Target, a monooxygenase from Actinomycetes: MTPFPPTSPSDETSWLVQVDFPSEGPFGAEMAAAYEELAHTITREPGFVWKLWTENPETQEAGGVYVFRTEKDARTYLDKHTARLGAWGMSGIRGRIFRVNPVLSRMTRGPQAG

Starting design, an 82-residue minibinder: GENDSPETKRRKNRHLRRNIEALDRLRKKYKKAGMSDAEILRRLDKIFGQFLPMLDDIYDLTDKDKRNFRRGFLRFRRLVRQ

The predicted pose of the binder on its target:
Amino acid sequence: MTPFPPTSPSDETSWLVQVDFPSEGPFGAEMAAAYEELAHTITREPGFVWKLWTENPETQEAGGVYVFRTEKDARTYLDKHTARLGAWGMSGIRGRIFRVNPVLSRMTRGPQAG
Amino acid sequence: GENDSPETKRRKNRHLRRNIEALDRLRKKYKKAGMSDAEILRRLDKIFGQFLPMLDDIYDLTDKDKRNFRRGFLRFRRLVRQ
């Protein structure tokens, strides 16, 4: 007996955004304090699933790894954010979008799409 | 944006205030670590400059908002030199 064909969200891929840029800080707890309200605001972006905030004080870089439910939402966010940062004169911004392979990612305990 | 409600304007000001408070905590940390006032100011200027595009993303800042935010930072900055 087959209950029904799969039409669930588990068949959808998710879209990962990687961003990094030069940063002299803050890092760690000071970064968390300075960006707390921004972090709350980011969770309301269309299609947002989750973000890992990343930093490397040794290389003086900061950034994030974001997951969005759709390519459109990922690209809209990345283009908007990168364009805004560039307009403010920031350089060295790297941004990339990848489709997540859901089968392999689940095998390696990757985070789920929303 | 240009048609922000009074509540949105209050949220913007509160957000700026919290960012200034975070800069003040950083200032104290840097001072305790022995950093010169000149270097502290250089770092705080850069960090505040990083806040502005992110605030612009959230609130779609007008030119008036940008001037107000810079004035708030400049007021804080003068206290660091004292």
């Amino acid at each position: 007996m087959t209950p029904f064909p799969p039409t669930s969200p588990s068949d959808e891929t998710s879209w990962l955004v990687q961003v990094d840029f030069p940063s002299e800080g803050p890092f760690g707890a000071e970064m968390a304090a300075a960006y707390e309200e921004l972090a709350h605001t980011i969770t309301r972006e269309p299609g947002f699933v989750w973000k890992l905030w990343t930093e490397n004080p040794e290389t003086q870089e900061a950034g994030g790894v974001y997951v969005f439910r759709t390519e459109k939402d990922a690209r809209t966010y990345l283009d908007k954010h990168t364009a805004r940062l560039g307009a403010w004169g920031m350089s060295g911004i790297r941004g990339r979008i990848f489709r997540v392979n859901p089968v392999l990612s689940r095998m390696t305990r990757g985070p789920q799409a929303g | 944006g240009e048609n922000d409600s009074p509540e949105t304007k209050r949220r913007k000001n509160r957000h700026l205030r919290r960012n200034i408070e975070a800069l003040d905590r950083l200032r104290k940390k840097y001072k305790k670590a022995g950093m010169s006032d000149a270097e502290i100011l250089r770092r705080l200027d850069k960090i505040f400059g990083q806040f502005l595009p992110m605030l612009d993303d959230i609130y779609d800042l007008t030119d008036k908002d940008k001037r107000n935010f810079r004035r708030g930072f400049l007021r804080f900055r003068r206290l660091v030199r004292q």

The site is mostly helical. On the target, E30, E36 and E37 form an acidic rim around the small A33 and A34, with Y35, L38 and the E24-G25-P26 loop nearby. Another helix presents R84 and W88. Binder helix 1 starts along the acidic rim, helix 2 reaches from the loop to R84 and W88, and helix 3 touches W88.

The structures here are computed, and every outcome reflects a prediction rather than a binding measurement. Each variant is compared with the parent, meaning the best design so far.

### D56->F

D56->F ranks worse than the parent. In helix 2, D56 forms a salt bridge with target R84 and hydrogen-bonds to target W88. Phenylalanine can do neither, a plausible cause, though the variant cannot be placed reliably on the target.

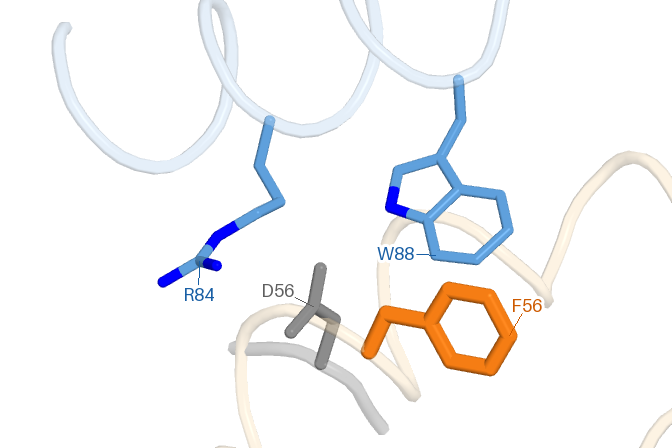
D56->F overlaid on the parent's pose near target R84 and W88, with the old side chain gray, the new one orange and target residues blue. Throughout, dashed lines are the polar contacts of just the one model drawn; a bond that most other predictions lack is treated as absent in the text.

### D56->P

With D56->P, predicted affinity falls. Proline also removes the carboxylate facing target R84 and W88, and it may distort helix 2. The modelled complex is too uncertain to separate those effects.

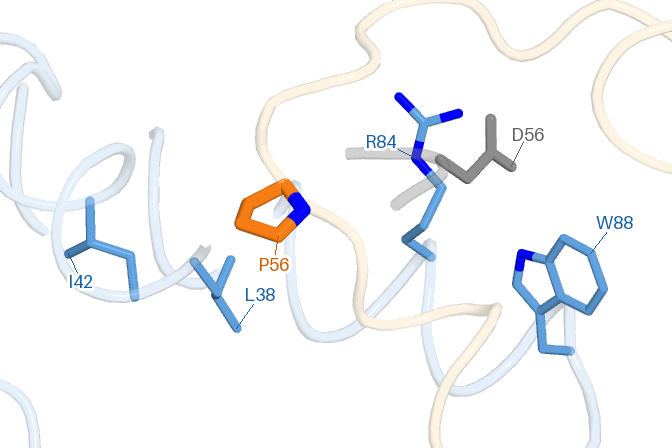
D56->P overlaid on the parent's pose, with target L38, I42, R84 and W88.

### I58->Y

I58->Y ranks about the same. The helix 2 isoleucine rests against target L38 and T41, while tyrosine keeps L38, reaches I42 and hydrogen-bonds to Y77. Binder K29 and R42 lose their salt bridges as R25 gains one, so gains and losses may cancel. The parent keeps I58.

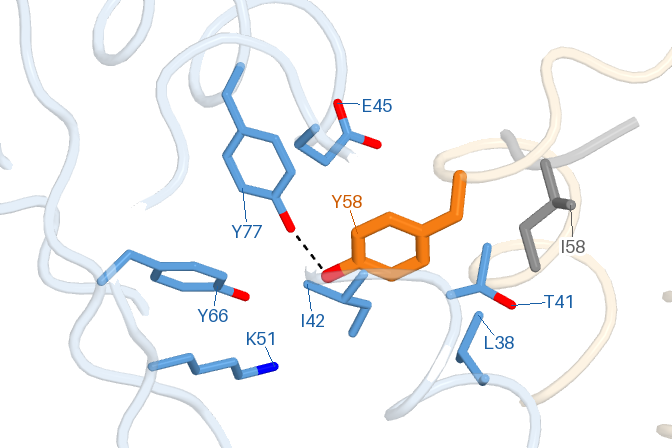
I58->Y among target residues including L38, T41, I42 and Y77.

### D56->W + R70->I

For D56->W + R70->I, the predicted effect is negative. The first swap removes the charge partner of target R84, and the second replaces a helix 3 arginine that only grazes target W88. No dependable pose emerges. The other D56 variants make that position the likelier cause, but R70->I is not tested alone.

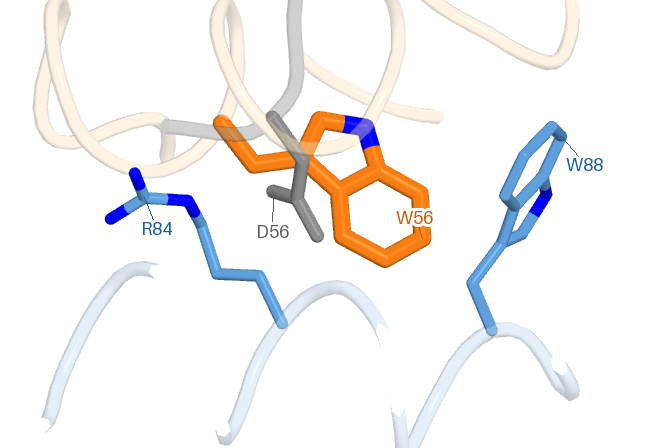
D56->W beside target R84 and W88.

### L52->Q

L52->Q lowers predicted affinity. The helix 2 leucine lies against target W88, and a polar amide is probably a poorer partner for that ring. Where glutamine would sit is unclear, because the binder's placement becomes uncertain.

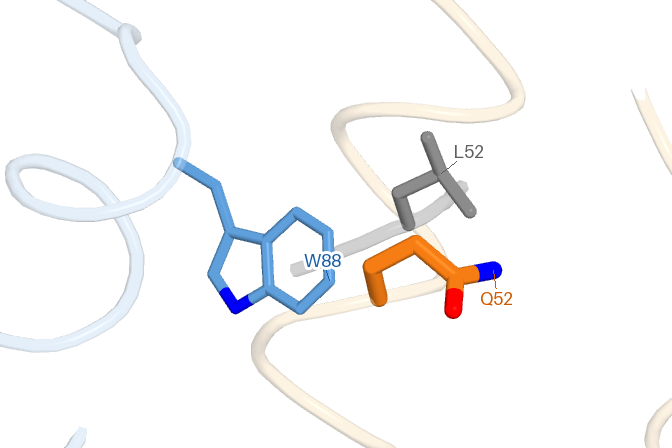
L52->Q beside target W88.

### R25->M

R25->M leaves the ranking essentially unchanged and is not kept. Both side chains merely brush target A33 from helix 1, which suggests that charge matters little here in this parent.

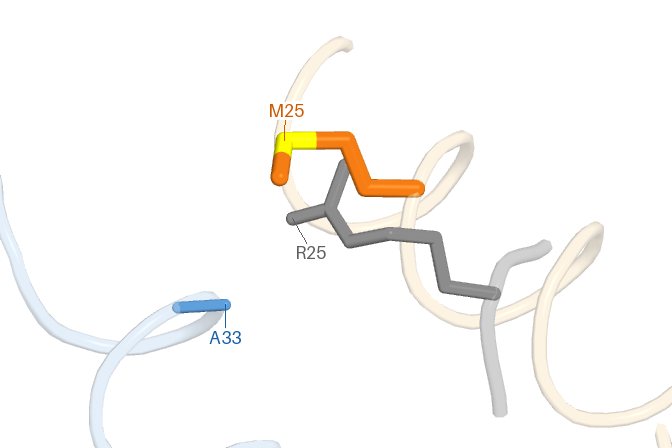
R25->M near target A33.

### P53->D

P53->D has a roughly neutral predicted effect. Proline in helix 2 contacts target L85 and W88, whereas aspartate leaves L85 and adds a hydrogen bond to W88. The binder shifts, and its F51 comes away from target A34 and Y35, perhaps offsetting the new bond. The parent stays as it is.

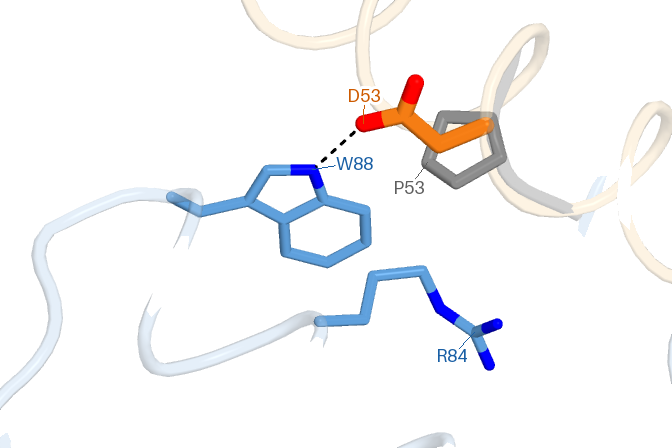
P53->D near target R84 and W88, with the parent overlaid on the new pose.

### R43->D

R43->D ranks worse. R43, in helix 2, makes only glancing contact with target E24, but an aspartate there could repel that glutamate. Without a trustworthy pose, this remains a guess.

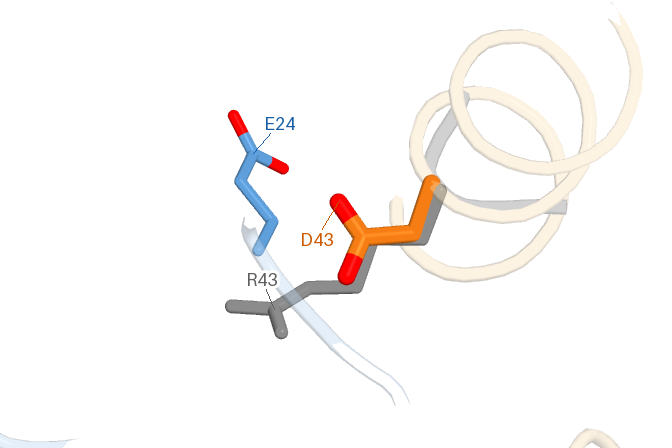
R43->D overlaid on the parent's pose near target E24.

### R43->H

Under R43->H, predicted affinity also falls, and the pose is again uncertain. Histidine is mostly neutral, so repulsion from target E24 cannot explain both results. Arginine may supply longer-range attraction or support the binder's own helix.

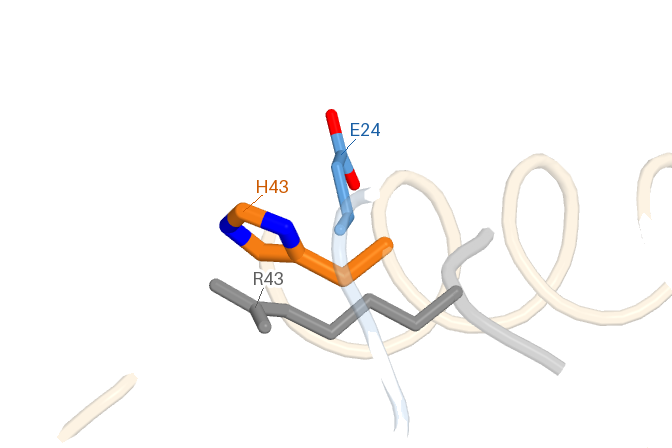
R43->H near target E24.

### A22->V

A22->V ranks far better and becomes the parent. Alanine in helix 1 touches only target A34, while valine spans E30, A33 and A34. A slightly larger nonpolar group seems to fill the space above the target's short side chains. Elsewhere, binder F51 gains contact with target P26, although binder R18 loses its salt bridge to target E37.

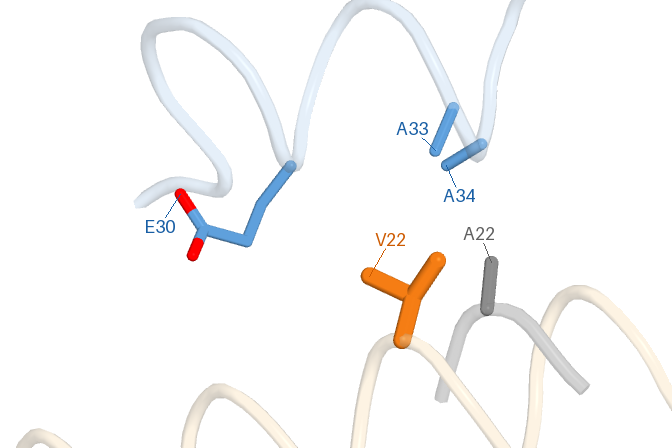
A22->V with target E30, A33 and A34.

### D56->P with V22 in place

On this parent, D56->P makes predicted affinity fall sharply. The salt bridge to target R84 and hydrogen bond to target W88 are again impossible, and no reliable complex results. V22 evidently does not compensate for that loss, or for any strain from proline.

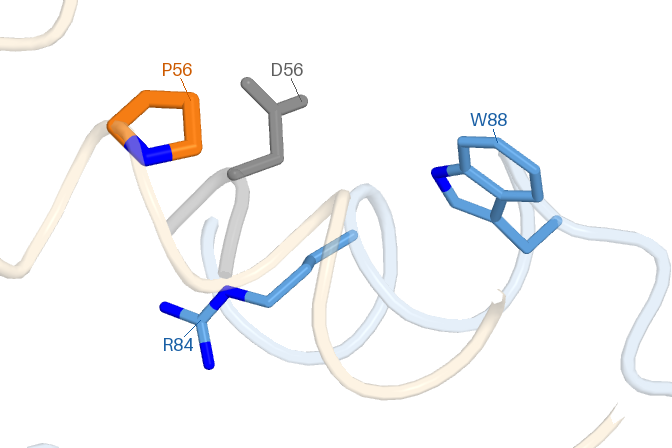
D56->P beside target R84 and W88.

### P53->Q + Y59->R

The pair P53->Q + Y59->R ranks worse. Both sit in helix 2. Glutamine keeps target W88 but loses L85, and arginine replaces a faint contact with target E37 by a positive charge near target R44. Binder D56 also loses its salt bridge to target R84. Repulsion and lost contacts could both contribute, and neither swap is isolated.

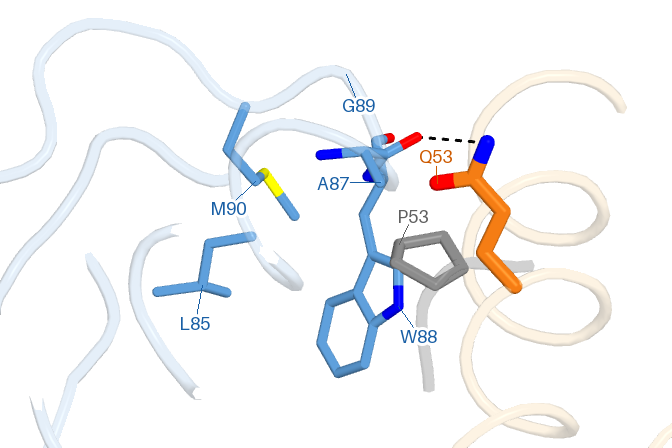
P53->Q with target L85, A87, W88, G89 and M90.

### I47->V + L52->A

I47->V + L52->A has a strongly negative predicted effect. Both swaps shorten helix 2 side chains. Valine retains target P26 but loses G25, and alanine still touches target W88 with less surface to offer. Binder V22 also loses target E30 and A33. Looser packing is a reasonable reading, though the blame cannot be divided.

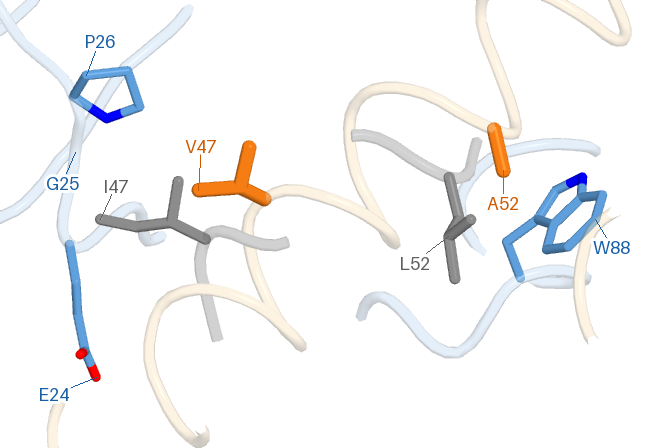
I47->V + L52->A with target E24, G25, P26 and W88.

### Q50->H

With Q50->H, predicted affinity holds about level. The helix 2 glutamine hydrogen-bonds to target S23 and the G25 backbone. Histidine instead lies against target S23 and M90, with a backbone hydrogen bond to Y35. It looks like an even trade, and Q50 stays.

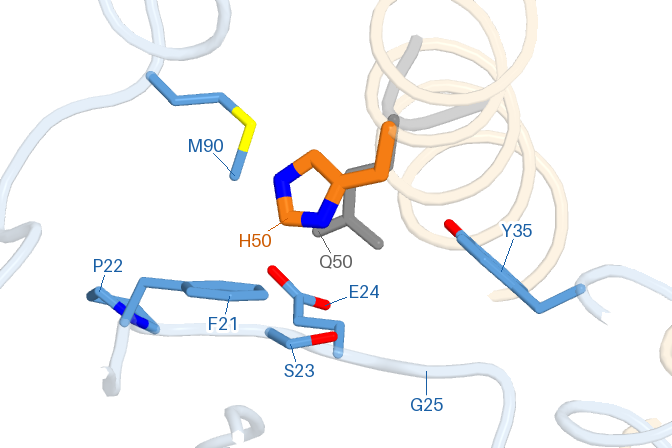
Q50->H among target residues including S23, G25, Y35 and M90.

### F76->V

F76->V raises predicted affinity greatly and is carried forward. Neither residue at this helix 3 position holds a steady contact with the target, so direct contacts do not explain it. The smaller side chain may let the helices settle differently. Binder H15 and N19 gain hydrogen bonds to the target A34 backbone, while binder L52 leaves target W88 and binder Q50 loses its bond to target G25.

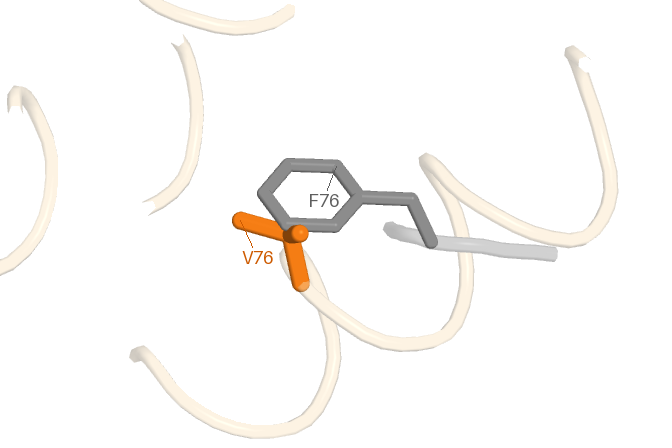
F76->V, with no target residue close enough to draw.

### H15->Q + P53->A

Together, H15->Q + P53->A rank better, and both enter the parent. In helix 1, histidine hydrogen-bonds to the backbone of target A34, whereas glutamine bonds to the backbone at A33, A34 and E37. In helix 2, alanine preserves proline's contact with target W88. Binder R11 and R18 gain salt bridges to target E37 and E36, respectively. A flexible amide may suit the exposed backbone, and alanine generally favors a helix, but the credit belongs to the pair.

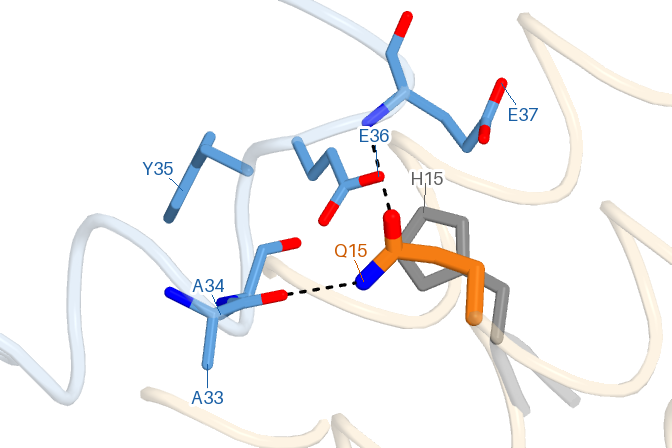
H15->Q with target A33, A34, Y35, E36 and E37.

### G49->N

G49->N makes no appreciable difference to the ranking and is dropped. Either residue only skims target W88 from helix 2, so the added amide appears to find no useful partner.

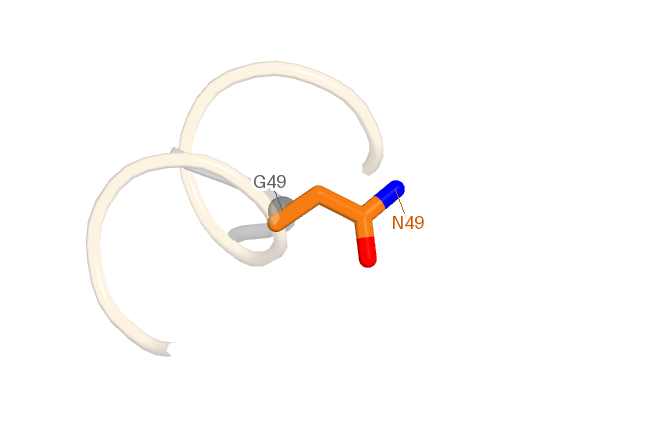
G49->N, with no target residue close enough to draw.

### R18->K + I47->Y

R18->K + I47->Y ranks level with the parent. Lysine preserves the helix 1 salt bridge to target E36. In helix 2, tyrosine keeps target G25, adds P26 and hydrogen-bonds to the E24 backbone, while binder V22 loses target P26. The added contacts bring no clear predicted gain for the pair, and neither swap is kept.

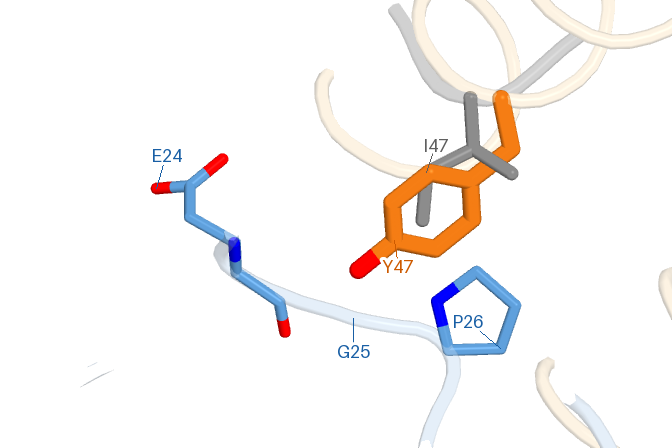
I47->Y with target E24, G25 and P26.

### The best design and what the target wants

The best design carries H15->Q + A22->V + P53->A + F76->V. It ranks far better than the start, and its interface is predicted with confidence.

Its sequence: GENDSPETKRRKNRQLRRNIEVLDRLRKKYKKAGMSDAEILRRLDKIFGQFLAMLDDIYDLTDKDKRNFRRGFLRVRRLVRQ

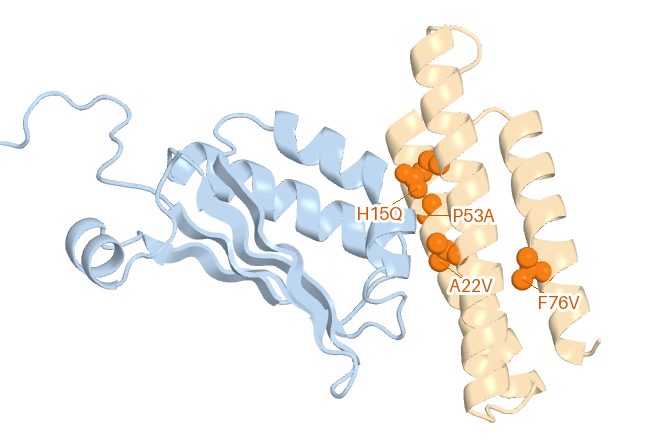
The whole final complex, with the target pale blue, the binder pale orange and side chains that differ from the start as orange spheres.

On helix 1, the predictions favor a compact nonpolar residue flanked by polar and basic ones. Binder V22 covers target P26, E30 and A34, and is the clearest gain from a single swap at the interface. Binder Q15 and N19 hydrogen-bond to the target backbone around A34. The target's acidic rim pairs with positive side chains: E37 with binder R11, E36 with R18, and E30 with R25 and K29.

On helix 2, the favored design offers a largely nonpolar face. Binder I47, F51, A53, M54 and I58 cover target G25, P26, A34, Y35, L38 and W88. Around them, binder R42 pairs with target E24, and binder D57 and Y59 hydrogen-bond to target W88 and E37, respectively. Away from the interface, valine is favored over phenylalanine at binder position 76, so the supporting helix deserves attention too.

The predictions argue against replacing binder D56 with an aromatic residue or proline, replacing R43 with aspartate or histidine, putting glutamine at 52, or shortening I47 and L52 together. Those results come from earlier parents, and D56 and L52 are not among the final design's steady contacts, so their importance may depend on the pose. A positive charge at binder position 59, near target R44, is also suspect, though it is tested only in a pair.